Side-chain replacements in a minibinder against S-adenosylmethionine decarboxylase proenzyme

The site posed a problem of mixed chemistry: its β-strands presented aromatic and aliphatic side chains interspersed with histidines, serines and acids. A binder had to cover the nonpolar patches without leaving the polar groups buried and unpaired. The target was S-adenosylmethionine decarboxylase proenzyme from a Myxococcales bacterium, and the binder was a helical protein of 70 residues. All structures and binding effects described here were computed, not measured at the bench.

Target sequence: MRSSRSLLGRSIRRLDLRSRSVGSRRQGLSDGGGTVPTIGSHWILEMYDCPAEVIDDVGLVSAAIRGAAKAARSTLLHESAHSFEPQGVTALGLLAESHISVHTWPELGYAACDVLVVDPAADPEAACAHLASALESRHHHLQRIDRGRVPAPPRPTEPSRSARPRTSPPSDPVPVR

Starting binder sequence: GEEEKKRIAMIYQSDTFIDIYNRFKEEFPENPEKVKERMKKQVYFVFKELFGDDEEYVKEEFDELMKKLQ

The binder met the site through its first two helices. Each step applied replacements to the working design, the best binder up to that point, and was compared with it.

Step 1. R7V+I11Q+R23Y+E60K was predicted to leave binding about the same and was not kept. In helix 1, R23 had rested against target L7 and formed a salt bridge with target E46, whereas Y23 only grazed target Y48. The other positions made no steady contact in either form. The binder shifted, and its E49 gained a hydrogen bond to target H78. The salt bridge was apparently dispensable, or its loss was offset.

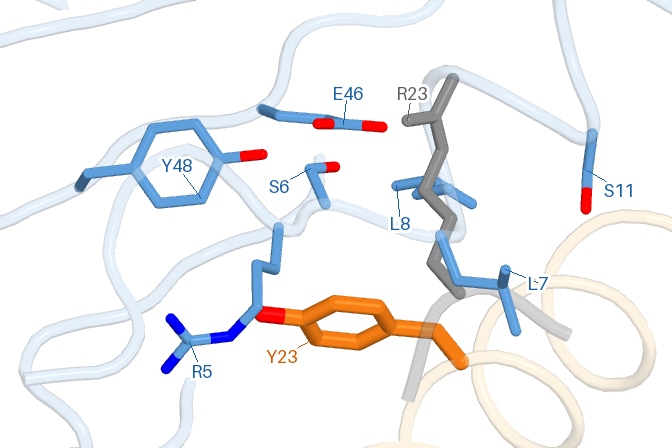
R23Y near target L7, E46 and Y48, with the old side chain gray, the new one orange and target residues blue. Throughout, dashed lines are the polar contacts of just the one model drawn; the text follows the consensus of the predictions, so the two can differ.

Step 2. E4Y+I11V+D54E was predicted to bind far worse and was discarded. No reliable bound arrangement emerged. E4 and I11 in helix 1 and D54 in a loop had all lacked steady contact with the target, so the contacts did not explain the loss.

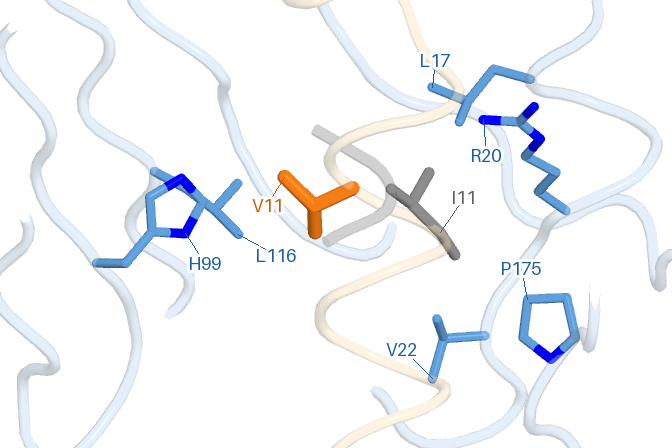
I11V, laid onto the earlier pose, with target L17, R20, V22 and H99.

Step 3. I11A+E61F+E64Q was inferior by the score and was set aside. Neither position 11 nor the two helix 3 positions touched the target steadily, before or after. The binder moved and its E49 again bonded to target H78, but the contacts offered no cause for the decline.

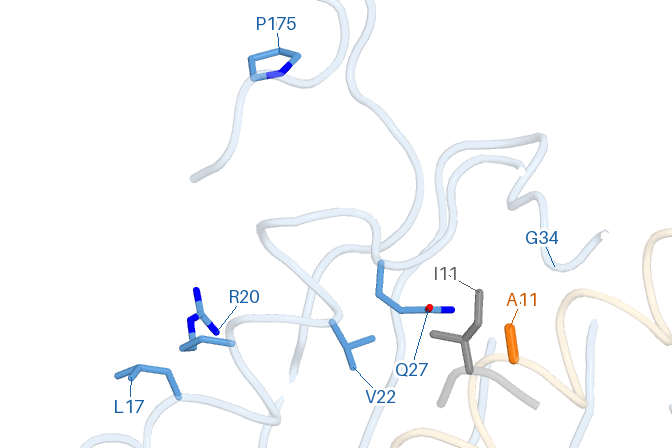
I11A with target L17, R20 and V22.

Step 4. Y12A was predicted to improve binding and entered the working design. The helix 1 tyrosine had lain against target I39, H42, H99, L116 and R147; alanine only brushed H42, H99 and L116. The pose changed, and binder E49 gained the hydrogen bond to target H78. Removing the ring may have let the helix settle more comfortably on the strands, showing that extensive contact need not be favorable contact.

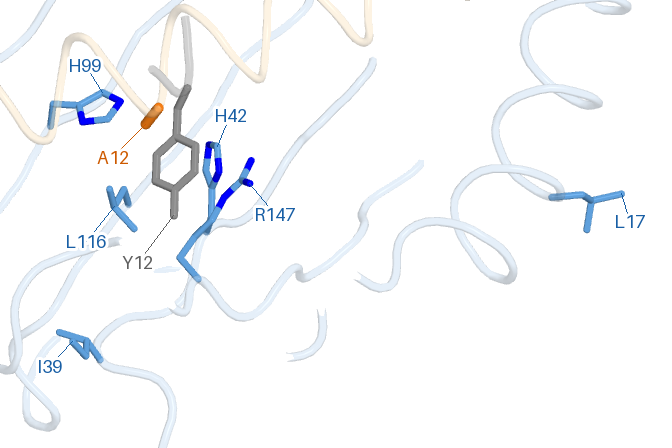
Y12A with target I39, H42, H99, L116 and R147.

Step 5. E26F+Q42E+E49D was expected to hurt greatly and was rejected. The variant could not be placed with confidence. In helix 2, Q42 had contacted target F84 and W105, and E49 had hydrogen-bonded to target H78 and S80; E26 had no steady partner. A charge between aromatic rings or an acid too short to reach could each have been costly, but neither was tested alone.

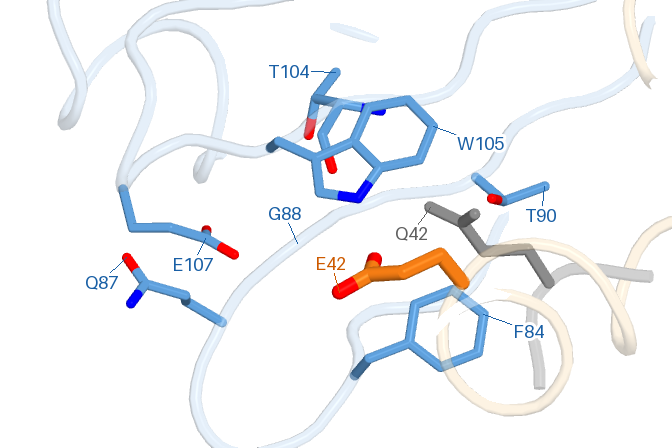
Q42E, laid onto the earlier pose, with target F84, W105 and E107.

Step 6. With L50N alone, the design was predicted to bind far worse, and leucine was retained. This helix 2 residue had sat against target L92 and L94, while the asparagine variant had no dependable pose. A polar amide probably suited these nonpolar surroundings poorly, and it may also have weakened the helix.

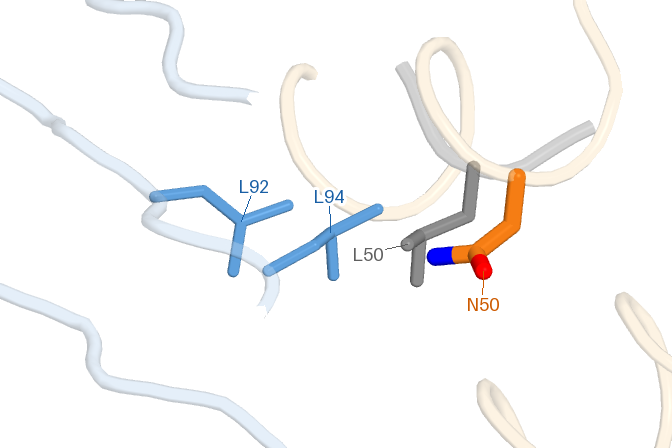
L50N, laid onto the earlier pose, with target L92 and L94.

Step 7. V46Y was far inferior by the score and was dropped. V46, in helix 2, had made only glancing contact with target T90 and H103, and tyrosine left the binder's placement unresolved. The ring probably did not fit: light contact did not necessarily mean spare room.

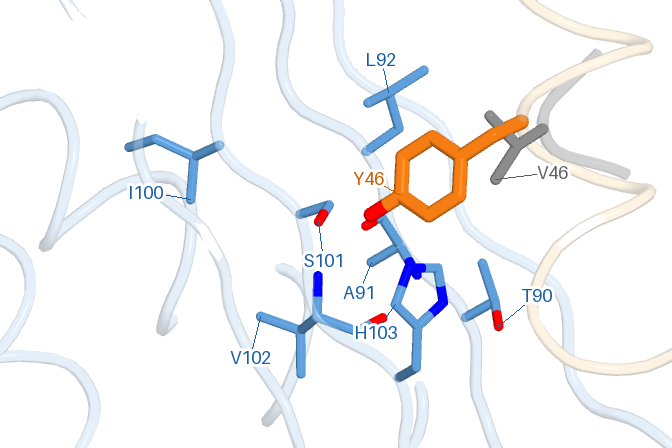
V46Y, laid onto the earlier pose, with target T90, L92 and H103.

Step 8. I8F+R23M+F24M+E27L, all in helix 1, was predicted to impair binding and was not adopted. F8 reached target I39, M24 kept the phenylalanine's contacts with target W105, L108 and Y110, and L27 remained peripheral. M23 touched target L17 but gave up the E46 salt bridge. Binder Q13 and T16 gained hydrogen bonds to target H99 and H42, respectively, while binder L50 left target L94. Methionine may have matched the aromatic patch less well than phenylalanine, although no single cause was isolated.

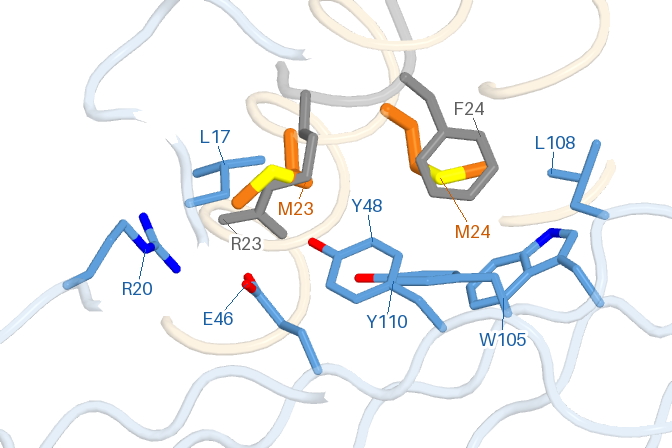
R23M+F24M with target L17, E46, W105, L108 and Y110.

Step 9. A12F+F24L+K41E+F45W was expected to hurt severely and was abandoned. It gave no credible complex. The set restored a ring at position 12, removed one facing target W105, L108 and Y110, reversed a charge beside target F84, and enlarged the ring on target S80, A81, H82 and T90. These effects could not be separated.

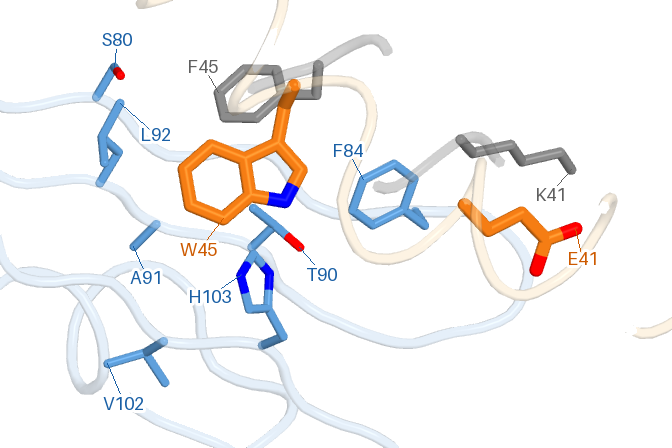
K41E+F45W, laid onto the earlier pose, with target S80, F84 and T90.

Step 10. A12Y+E27N+Q42M+F45W was about level by the score, so the working design stood. In a shifted pose, Y12 regained most of its former contacts, M42 added target H103 to F84 and W105, and N27 had no steady partner. W45 extended the phenylalanine's footprint to target F84 and L92. Tryptophan could therefore be accommodated, and gains in helix 2 may have balanced the cost of restoring tyrosine.

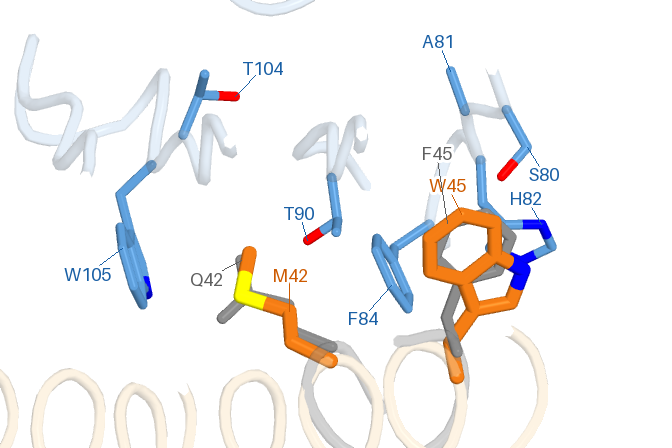
Q42M+F45W with target S80, H82, F84, T90 and W105.

Step 11. For A9P+E26L+E49D+L50Y, binding was predicted to be far worse, and none of the replacements was kept. No trustworthy pose was found. Proline, which lacks a backbone NH, could have disrupted helix 1 where A9 met target H99. The set also shortened the acid that bonded to target H78 and S80 and put a bulky phenol where leucine had met target L92 and L94. Position 26 had made no steady contact.

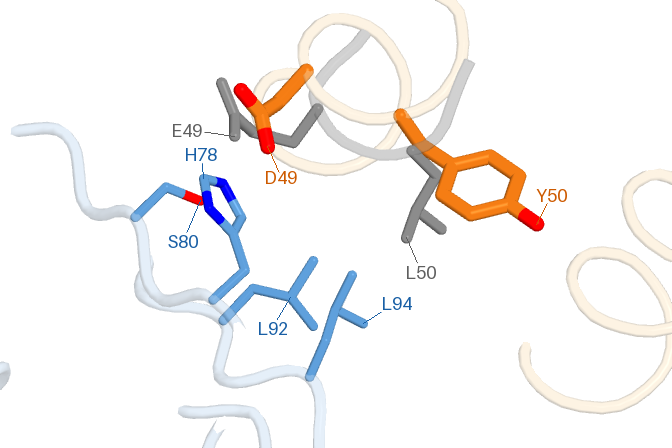
E49D+L50Y, laid onto the earlier pose, with target H78, S80, L92 and L94.

Step 12. K5L+A9I+F45W was predicted to bind far better and became the working design. K5 had hydrogen-bonded to the backbone of target A96, whereas L5 lay against target E97. I9 kept the contact with target H99, and W45 added target F84 to S80, A81, H82 and T90. As the pose shifted, binder M10 and I11 reached target L7 and L15, and binder T16 bonded to target H42; the binder's E49 lost target H78, and its L50 lost target L94. Greater nonpolar coverage by both helices plausibly drove the gain, with credit belonging to the set.

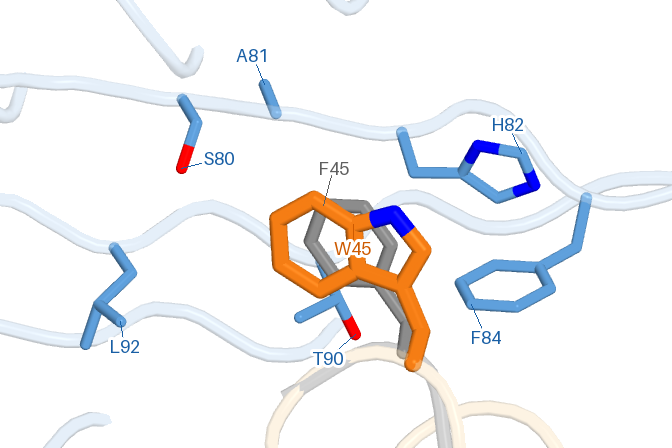
F45W, with the old binder laid onto the new pose, beside target S80, A81, H82, F84 and T90.

Step 13. Q13E+V35A+R38K was expected to hurt and was not carried forward. In helix 1, E13 preserved hydrogen bonds to target H99, S101 and H103, but the bond to target D114 became a close approach of like charges. Binder T16 bonded to D114 instead. In helix 2, A35 lost contact with target W105. K38 kept the salt bridge to target E107 but lacked arginine's contact with target F84 and its hydrogen bond to the target T104 backbone, perhaps because an amine spans fewer partners than a guanidinium group.

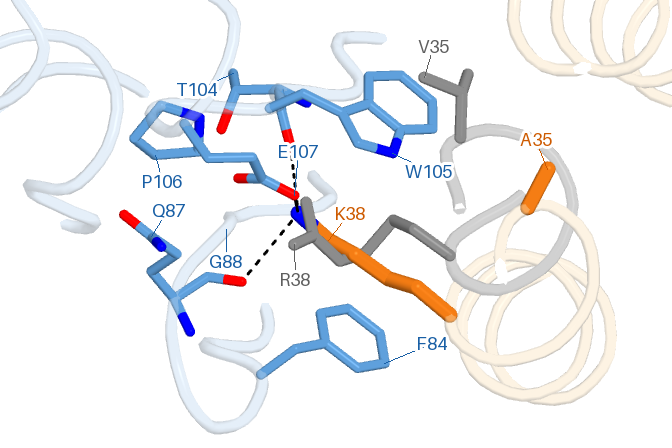
V35A+R38K with target F84, Q87, T104, W105 and E107.

Step 14. Q13E+D19V+V35A+E37K was superior by the score and was adopted in full. E13 and A35 behaved as in step 13, and K37 had no steady partner. In helix 1, D19 had touched target I44; V19 covered both I44 and E46, plausibly helping by removing an acid from beside a nonpolar residue and another acid. The pose shifted, binder T16 exchanged its hydrogen bond to target H42 for one to D114, and binder R23 met target Y48. The contrast with step 13 pointed to D19V, E37K or the retained R38, without establishing any benefit from Q13E or V35A.

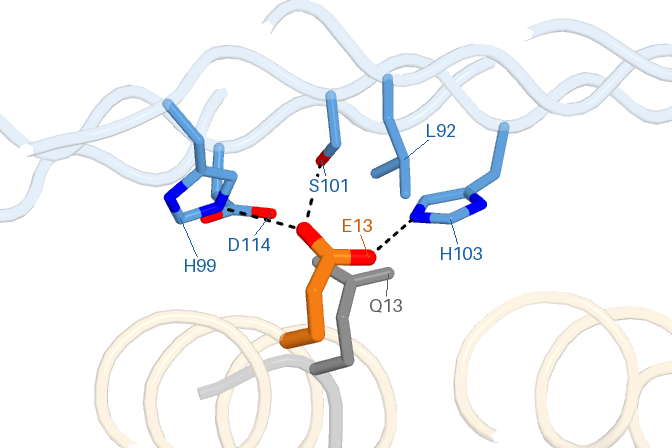
Q13E with target H99, S101, H103 and D114.

Step 15. R38K+K41E+K48E, all in helix 2, was predicted to impair binding, leaving the working design unchanged. R38 had contacted target W105 and L108. K38 kept W105 and gained a hydrogen bond to the target Q87 backbone and a salt bridge to target E107, but lost L108. E41 stayed on target F84 without lysine's hydrogen bond to the target E85 backbone, and position 48 made no steady contact. Added negative charge near an acidic loop may have contributed, as may R38K, which was shared with step 13.

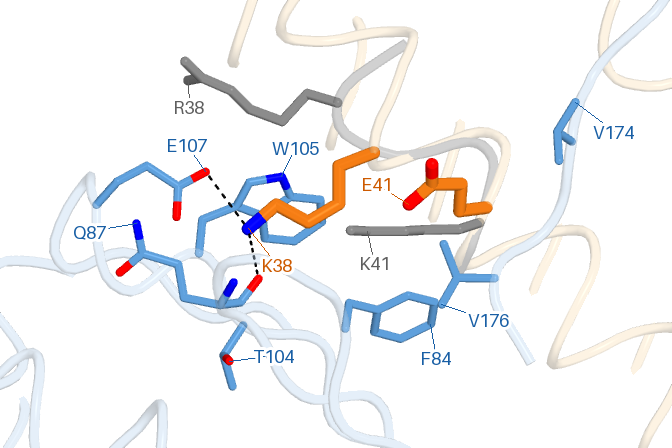
R38K+K41E, with the old binder laid onto the new pose, beside target F84, Q87, W105 and E107.

The best design came from step 14 and carried K5L+A9I+Y12A+Q13E+D19V+V35A+E37K+F45W. It was predicted to bind far better than the starting design, with a confidently modelled interface.

Final binder sequence: GEEELKRIIMIAESDTFIVIYNRFKEEFPENPEKAKKRMKKQVYWVFKELFGDDEEYVKEEFDELMKKLQ

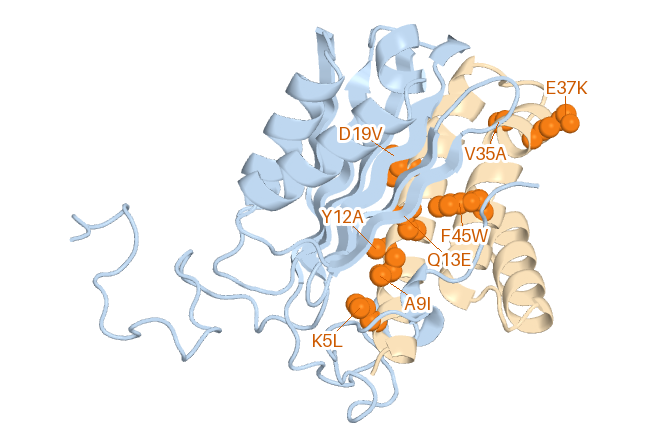
The final complex, with the target pale blue, the binder pale orange and side chains that differ from the start as orange spheres.

Overall, the predictions favored nonpolar coverage on both sides of a polar center. In helix 1, this meant aliphatic residues at binder positions 5, 9 and 19, a small residue at 12, and I20 and F24 against the target patch around W105 and Y110. Position 13 supplied hydrogen bonds to target H99, S101 and H103 as either glutamine or glutamate, while binder T16 and D15 paired with target D114 and R147.

In helix 2, the favored design had R38 against target W105, K41 and neutral Q42 against target F84, a large aromatic at 45 over target H82 and T90, and E49 reaching target S80. The clearest things to avoid, each tested alone, were tyrosine at 12 or 46 and asparagine in place of L50. Proline at 9, lysine at 38, acids at 41 or 42 and aspartate at 49 appeared only in combinations predicted to bind worse, so the case against each was less certain.